The target is a DUF4177 domain-containing protein from Alteromonadales.

Target sequence: MSKKIWNVKFIAGNPEIFTAVKIADKSPFTRAAANEAFENLASKGWRVWVEHVDTGERIAESSAEKQYSTQ

Starting antibody Fv, with the heavy chain (HC) and light chain (LC) each numbered sequentially: VH: QVQLVESGGGVVQPGRSLRLSCAASGFTISDYNMHWVRQTPDRGLEWVAIIMYEGDEKFYADSVKGRFTISRDNYKNTLYLQMNSLRAEDTAVYFCARTSGKRKKNRGFEYWGQGTLVTVSS VL: DIQMTQSPSTLSASVGDRVTITCRASQSVRSYLAWYQQKPGKAPKLLIYKASNLHTGVPSRFSGSGSGTEFTLTISGLQPDDFVTYYCLQRLLLYTFGQGTKVEIK

Predicted structure:
């Protein structure tokens, strides 16, 4: 099975107050788990992407307009 | 009157630590997101860190992650910046700053202290 | 990270001139951009918030415009106190200042 080398990152916060990049809980993931976490966040309309823990290579990125969590 | 007063700056050797304080008056710091911003001697302003009023969540500029820790003591109404593993490029005037409004409105940094100088030299 | 680039780095002008300072973002910051003025030895002072809104007490000769990746600060009728340094700040994703523009007397 694949190594856990993929971070799932997303933009969180309220732009009227403060926004930042957050890492999904349980990062890093295997590729399959990262894709599942990515699809879950992307389906909710969040700006999310999957990137390699060492290189920053992005293998997935949502096309959704910027939506921010309201926490 | 909103007032911010930084202290704790000084001259230190590389690799050492320093803690900055920012005493706040005229407002309660736990109601606001509080920030550190620095200005280097040979260039301009760089945002350093935030501590959020809700939940004490913290975020840092990449240049200081893992070395600096922002914190506050709500009883003393004081913000802190713990700076570890100091480097020459950390030499700067350090300001604490507050946003223009509580919670819902952030027009940028409206209130600043006078700054405290940190010099890191070998 | 969102990078902010100001131009020019230094600007020479005379009292009464109209000047424009430009700030460019590496990606859209929508309208979440502010302008600051800083006099030597002092903390920065907020001039413009959310690209075009004048902060309380700031003279009307200052104005801001733009959205997305390109923003301008315009000073119409420079006064002696305006020959100082100006910074833009993006605040959509974390905080990034531009490198500054020094306005000097010609």
């Amino acid at each position: 099975m694949s190594k856990k080398i993929w971070n799932v990152k997303f933009i969180a916060g309220n732009p009227e107050i403060f926004t930042a990049v957050k890492i999904a809980d349980k990062s890093p993931f295997t590729r399959a788990a990262a894709n599942e976490a990515f699809e879950n966040l992307a389906s909710k309309g969040w700006r999310v992407w999957v990137e390699h823990v060492d290189t920053g290579e992005r293998i997935a990125e949502s096309s959704a307009e910027k939506q921010y969590s309201t926490q | 009157q909103v007032q911010l007063v930084e202290s704790g700056g000084g001259v230190v050797q590389p690799g050492r630590s320093l803690r900055l304080s920012c005493a706040a008056s005229g407002f309660t710091i736990s109601d606001y997101n509080m920030h550190w911003v620095r200005q280097t001697p040979d260039r301009g302003l760089e945002w350093v860190a935030i501590i959020m009023y809700e939940g004490d969540e913290k975020f840092y500029a990449d240049s200081v992650k893992g070395r600096f820790t922002i914190s506050r003591d709500n009883y003393k109404n004081t913000l802190y910046l713990q700076m570890n593993s100091l480097r020459a490029e950390d030499t700067a005037v350090y300001f604490c700053a507050r946003t223009s409004g509580k919670r819902k409105k952030n027009r940028g940094f409206e209130y600043w202290g006078q700054g405290t100088l940190v010099t890191v030299s070998s | 990270d969102i990078q902010m680039t100001q131009s020019p780095s230094t600007l020479s002008a005379s009292v009464g001139d109209r000047v424009t300072i430009t700030c460019r973002a590496s990606q859209s910051v929508r309208s979440y951009l502010a302008w600051y003025q800083q006099k030597p030895g002092k903390a920065p002072k907020l001039l413009i918030y959310k690209a075009s809104n004048l902060h309380t007490g700031v003279p009307s000769r200052f104005s801001g415009s733009g959205s997305g990746t390109e923003f301008t600060l315009t000073i119409s009728g420079l006064q002696p106190d305006d020959f100082v340094t100006y910074y833009c700040l993006q605040r959509l994703l974390l905080y990034t200042f531009g490198q500054g523009t020094k306005v000097e007397i010609k």

The complexes are computed models, and every binding outcome is a prediction drawn from them, not a measurement.

## Mutant 1

HC R103→W gets a neutral predicted verdict, so the parent sequence stands. This CDR-H3 arginine only grazes target I17, and tryptophan finds no lasting partner, so there seems little to lose here.

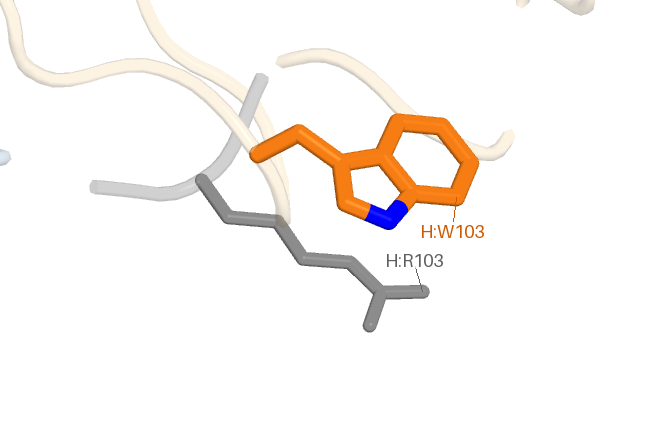
HC R103→W, old binder laid onto the new pose, with the old side chain gray, the new one orange and no target residue (blue in these close-ups) near enough to draw. The close-ups each come from a single predicted structure, whose polar contacts are dashed; the text goes by what most predictions agree on, which may be fewer bonds.

## Mutant 2

Relative to the parent sequence, LC K50→Y leaves the predicted association about the same and is not kept. In CDR-L2, a salt bridge to target E16 becomes a hydrogen bond, suggesting that a neutral donor can stand in for the charge.

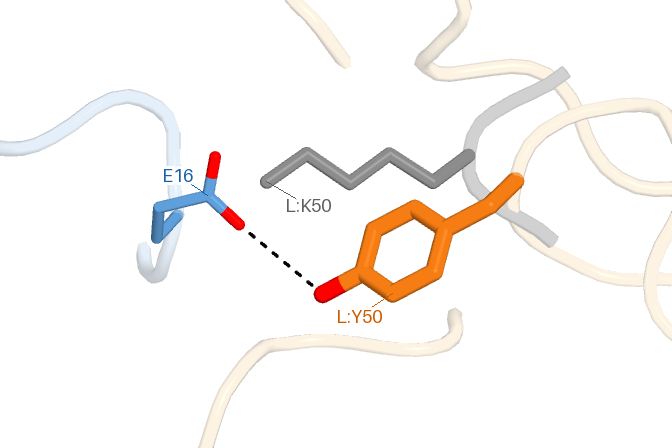
LC K50→Y beside target E16.

## Mutant 3

Following LC L93→R, the antibody is expected to bind less tightly, and the change is dropped. The CDR-L3 leucine lies against target A20 and V21. The mutant cannot be placed reliably, but a long, charged side chain plausibly suits that nonpolar strand surface poorly.

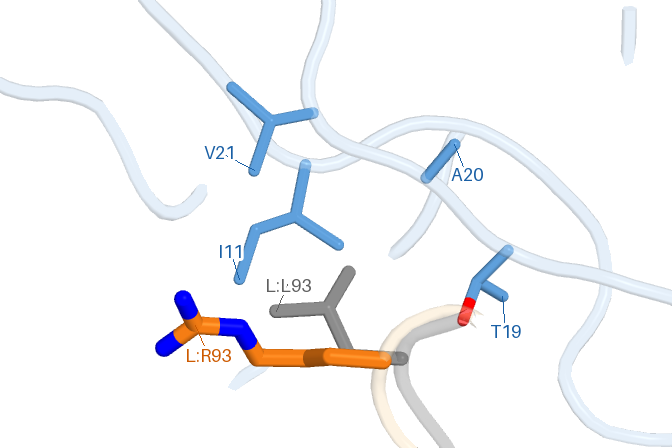
LC L93→R laid onto the parent pose, with target I11, T19, A20 and V21.

## Mutant 4

My summary of LC R30→S/R91→V/Y95→F is "far worse" in predicted binding, so the parent sequence stays. LC R30 only brushes target P15 and Y68, but LC R91 hydrogen-bonds to the backbone of target P15 and E16, and LC Y95 rests against target F18. Valine cannot make such side-chain bonds, though three changes and an uncertain pose leave the cause open.

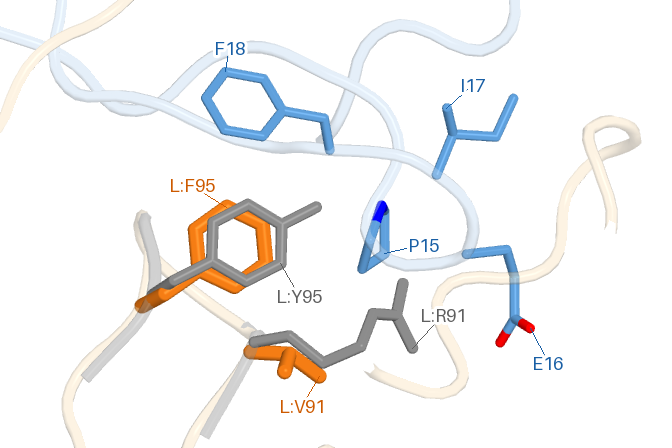
LC Y95→F/R91→V with target P15, E16, I17 and F18.

## Mutant 5

With LC L92→M/L94→W/Y95→N, predicted affinity worsens, and nothing is kept. In the parent sequence, LC L92 and L94 hydrogen-bond through their backbones to target T19, while LC L94 and Y95 cover target F18. The new pose is unreliable, but tryptophan may crowd this pairing, and asparagine offers less nonpolar surface.

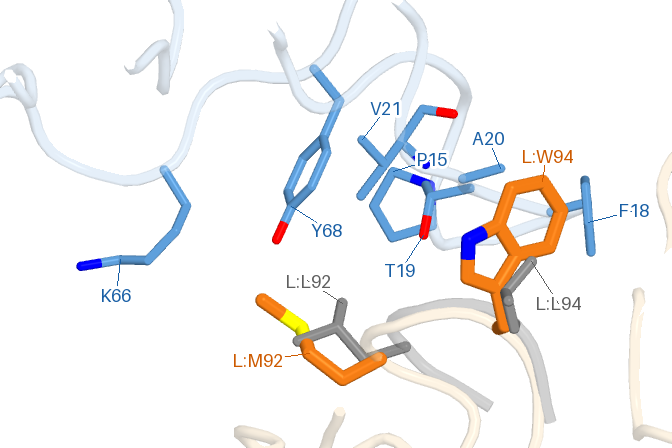
LC L94→W/L92→M laid onto the parent pose, with target residues including F18, T19, A20 and Y68.

## Mutant 6

For LC Y32→V/L94→F/Y95→R, the predicted verdict is a large loss, and the mutant is set aside. LC Y32 in CDR-L1 normally touches target P15 and hydrogen-bonds to target E16. Valine lacks its ring and hydroxyl, and arginine brings charge to where LC Y95 meets target F18. Either could hurt, but no dependable pose emerges and the changes are inseparable.

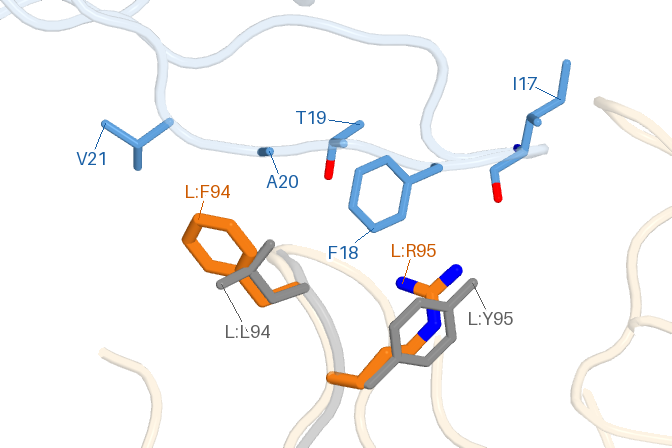
LC L94→F/Y95→R laid onto the parent pose, with target I17 through V21.

## Mutant 7

Compared with the parent sequence, HC N106→G/LC R30→Q/LC Y32→F leaves the modelled association roughly unchanged and is not adopted. HC 106 gives up its hydrogen bonds to target E16 and I17, LC Q30 has no stable contact, and LC 32 moves from target P15 and E16 to I17 and F18. The antibody sits differently, so the tie does not show that the old bonds are dispensable.

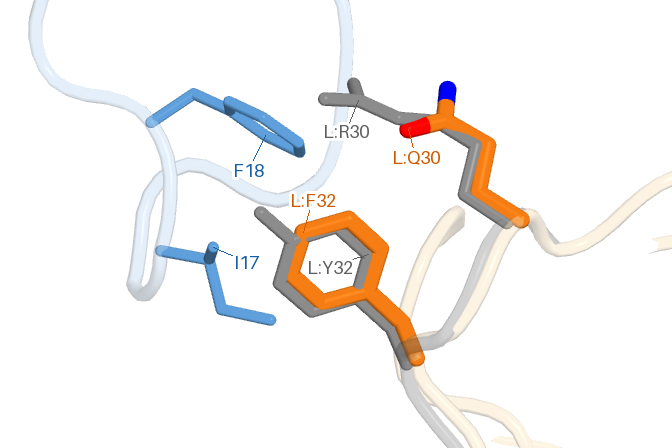
LC Y32→F/R30→Q with target I17 and F18, the old binder laid onto the new pose.

## Mutant 8

After LC V29→I/L93→G/L94→F, the antibody is predicted to bind more tightly, and this becomes the parent sequence. LC 29 stays off the target, and LC G93 only skims the strand its leucine touched. LC F94 keeps the backbone bond to target T19 and extends its contact from target F18 and A20 to V21. Glycine may give the ring room to settle, though no change is isolated.

Elsewhere, HC S100 bonds to the target I17 backbone, HC K105 reaches target E16, and LC D1 pairs with target K9. HC E57 loses its salt bridge to target K22, and LC Y32 lets go of target E16.

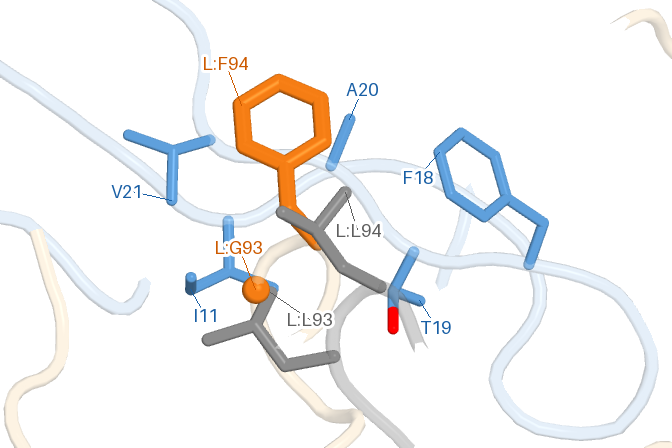
LC L94→F/L93→G with target I11 and F18 through V21.

## Mutant 9

In a word, LC R30→F is "better" in predicted binding, and it is carried forward. The arginine, by now salt-bridged to target E65, gives way to a ring lying against target A64, E65 and Y68. Covering the start of this helix appears to be worth more than an ion pair, even though LC D1 loses a backbone hydrogen bond to target E51.

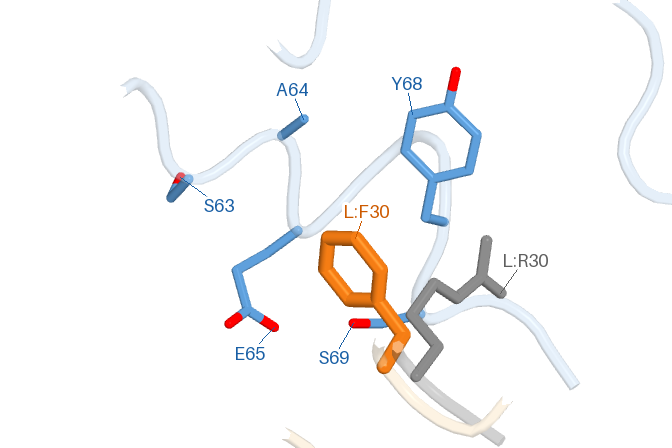
LC R30→F with target S63, A64, E65, Y68 and S69.

## Mutant 10

Under HC F59→E/LC Q27→R, computed affinity falls sharply, so the parent sequence holds. HC 59, in CDR-H2, still touches target F18 but trades contact with target A20 for a salt bridge to K22. LC 27 stays against target W49, loses its hydrogen bond to target R47, and pairs with target E61 while nearing the like-charged R58. Lost aromatic surface and repulsion may outweigh the new ion pairs.

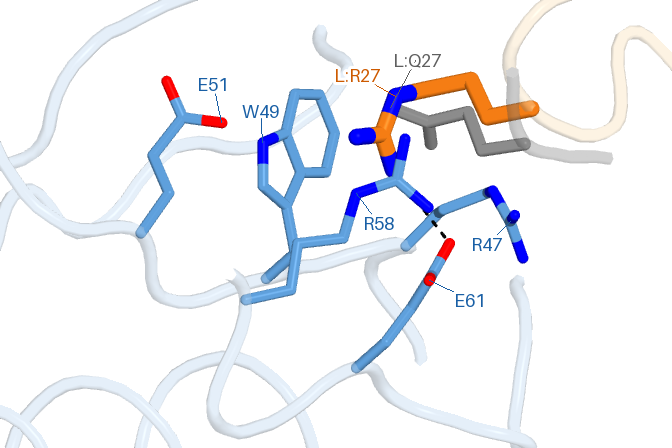
LC Q27→R with target R47, W49, E51, R58 and E61.

## Mutant 11

The prediction for HC I29→F/LC G93→L/LC F94→L is a large loss, and none of it is retained. HC I29, in CDR-H1, has no regular target contact, while the LC changes restore the original leucines and remove the ring spanning target F18, A20 and V21. This fits a preference for the glycine and phenylalanine pair, but the pose is uncertain and the HC change could contribute.

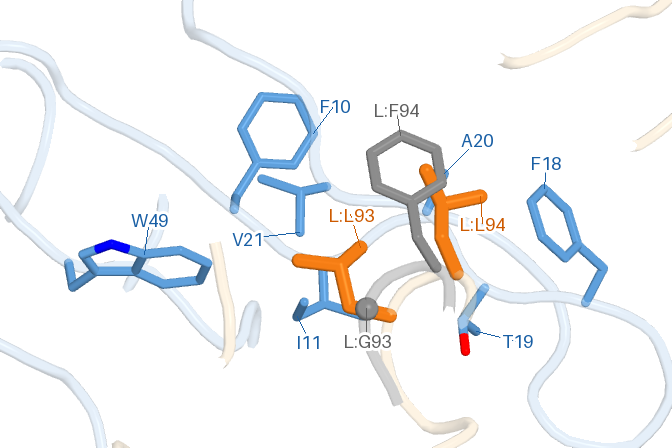
LC F94→L/G93→L laid onto the parent pose, with target residues including I11 and F18 through V21.

## Mutant 12

Against the parent sequence, LC L92→T/G93→P greatly weakens the predicted association and is discarded. LC L92 lies against target I11 and Y68, whereas threonine trades that nonpolar contact for hydrogen bonding to target T19 and Y68. Proline presses on target I11, A20 and V21 and may stiffen the loop unhelpfully. LC K50 regains target E16, but LC S26, Q27 and R91 lose contacts with target R58, W49 and T19, respectively.

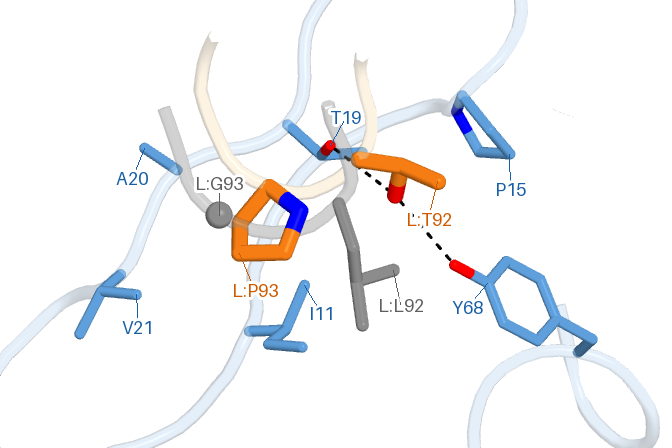
LC L92→T/G93→P with target residues including I11, T19, V21 and Y68.

## Mutant 13

With HC N106→D/LC L92→G/LC G93→L, the antibody is expected to bind far less tightly, and the parent sequence remains. HC D106 keeps its backbone bond to target E16 but loses the bond to the I17 backbone, probably because aspartate has no side-chain donor. LC G92 leaves target I11 and hardly reaches Y68, while LC L93 leans into the target strands. The pose shifts, restoring the original HC E57 and LC Y32 contacts but pulling LC S26 and Q27 from target R58 and W49.

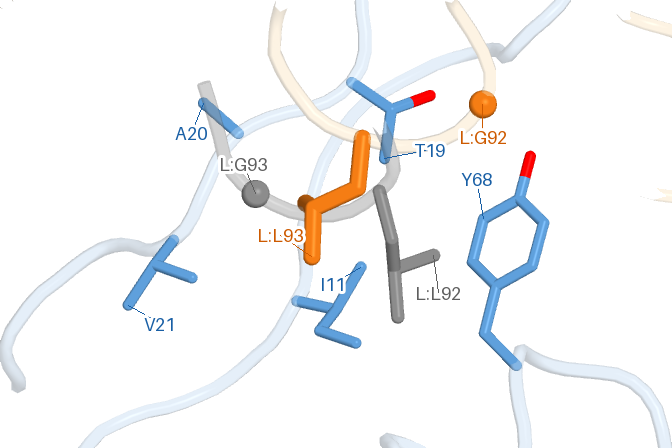
LC G93→L/L92→G with target I11, T19, A20, V21 and Y68.

## Mutant 14

I would sum up HC K105→P/LC F30→S/LC G93→L as "much worse" in modelled binding, and it goes no further. HC 105 leaves target E16, LC 30 leaves the target helix, and LC L93 ends up at target G45 in a different pose. Losing the ring and refilling LC 93 are both plausible causes.

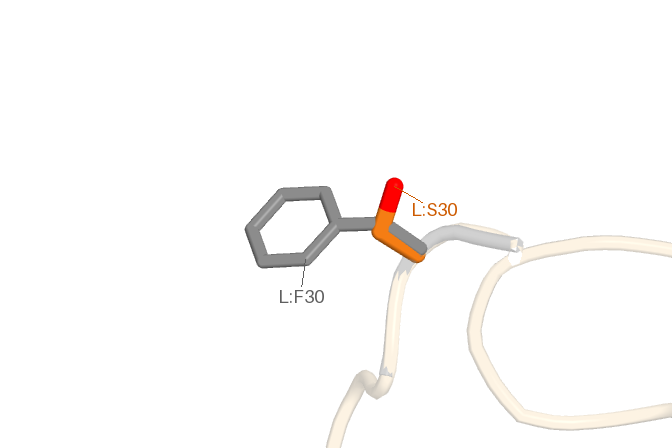
LC F30→S, the old binder laid onto the new pose, with no target residue near enough to draw.

## Mutant 15

For HC K105→N/LC F30→Y, predicted affinity improves, making this the parent sequence. Tyrosine keeps the ring contacts with target A64, E65 and Y68 and adds hydrogen bonds to target R47 and the S63 backbone, as its hydroxyl would allow. HC 105 goes from merely touching target E16 to a backbone-to-backbone bond with it. HC K104 also reaches target E16, while HC S100 releases target I17. Either change, or both, may account for the gain.

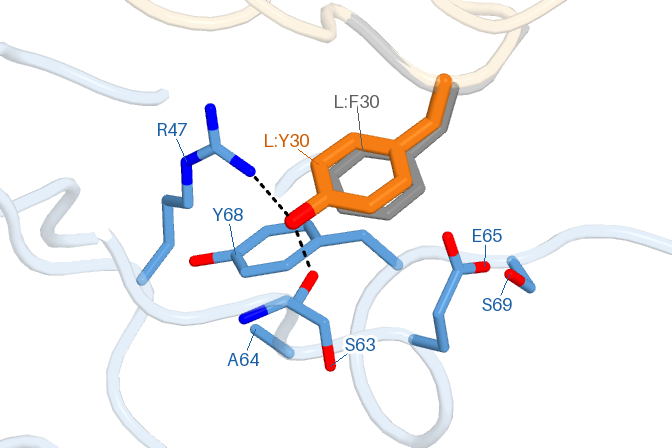
LC F30→Y with target residues including R47, S63, E65 and Y68.

## Mutant 16

HC Y53→L/F59→E comes out as a predicted loss and is not kept. Leucine fails to reach target I17 as the CDR-H2 tyrosine does, and glutamate again exchanges target A20 for a salt bridge to K22. LC D1 and S26 also lose their contacts with target V21 and R58. Both mutants carrying HC E59 fare worse, hinting that the ring matters more than the charge, though neither tests it alone.

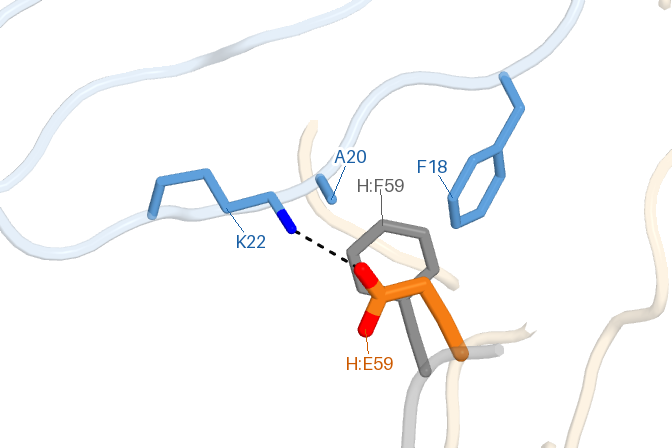
HC F59→E with target F18, A20 and K22.

## Mutant 17

Relative to the parent sequence, HC M52→R/HC F59→V/LC S28→W markedly weakens the computed association and is dropped. HC M52 and F59 both contact target F18, while LC S28 just grazes target R47. No trustworthy pose results, but adding charge and removing a ring around target F18 could spoil its nonpolar pocket.

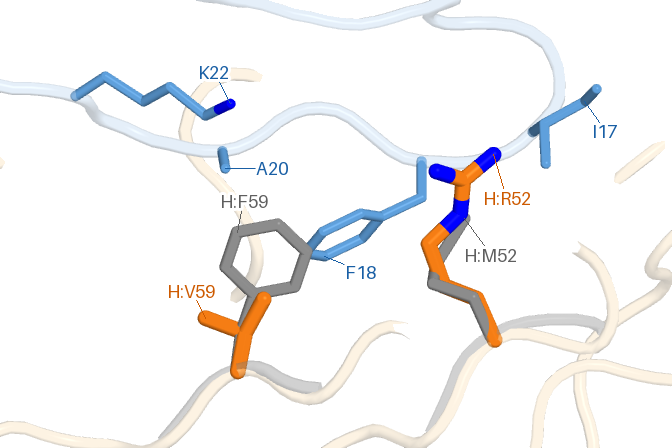
HC F59→V/M52→R laid onto the parent pose, with target I17, F18, A20 and K22.

## What the target wants

The best design overall is mutant 15, which carries HC K105→N and LC V29→I/R30→Y/L93→G/L94→F. It is predicted to bind far better than the starting antibody, with a confidently modelled interface.

Final sequence: VH: QVQLVESGGGVVQPGRSLRLSCAASGFTISDYNMHWVRQTPDRGLEWVAIIMYEGDEKFYADSVKGRFTISRDNYKNTLYLQMNSLRAEDTAVYFCARTSGKRKNNRGFEYWGQGTLVTVSS VL: DIQMTQSPSTLSASVGDRVTITCRASQSIYSYLAWYQQKPGKAPKLLIYKASNLHTGVPSRFSGSGSGTEFTLTISGLQPDDFVTYYCLQRLGFYTFGQGTKVEIK

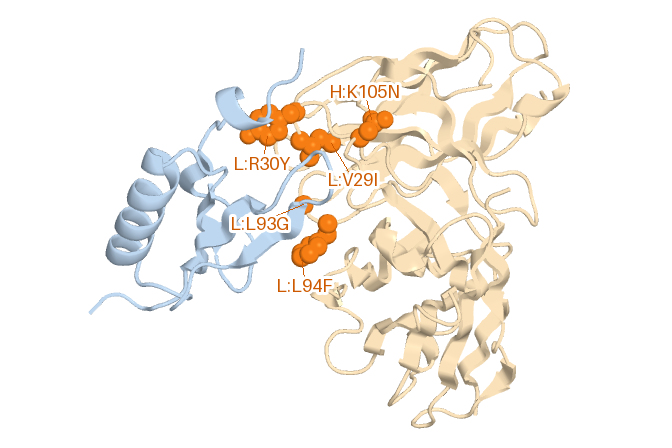
The final complex, with the target pale blue, the binder pale orange and side chains that differ from the start as orange spheres.

The predictions favor a nonpolar, partly aromatic pocket for target F18, built from HC I50, M52 and F59 and LC F94 and Y95. They also favor hydrogen bonds to the neighboring target backbone: HC N105 and N106 and LC R91 hold the P15 to I17 loop, while the backbones of LC 91, 92 and 94 engage T19. In CDR-L3, the preferred pattern is leucine at 92 against target I11 and Y68, glycine at 93, and phenylalanine at 94. LC 30 does best with an aromatic ring against the target helix, and the best design uses tyrosine there to reach target R47 and S63 as well.

The models argue against charged or smaller residues around target F18, bulky or rigid residues at LC 93, and a positive charge beside target R58, although most of this evidence comes from combined changes. Extra salt bridges are no guarantee of a predicted gain, and the one improvement isolated by a single change replaces a salt bridge with an aromatic ring.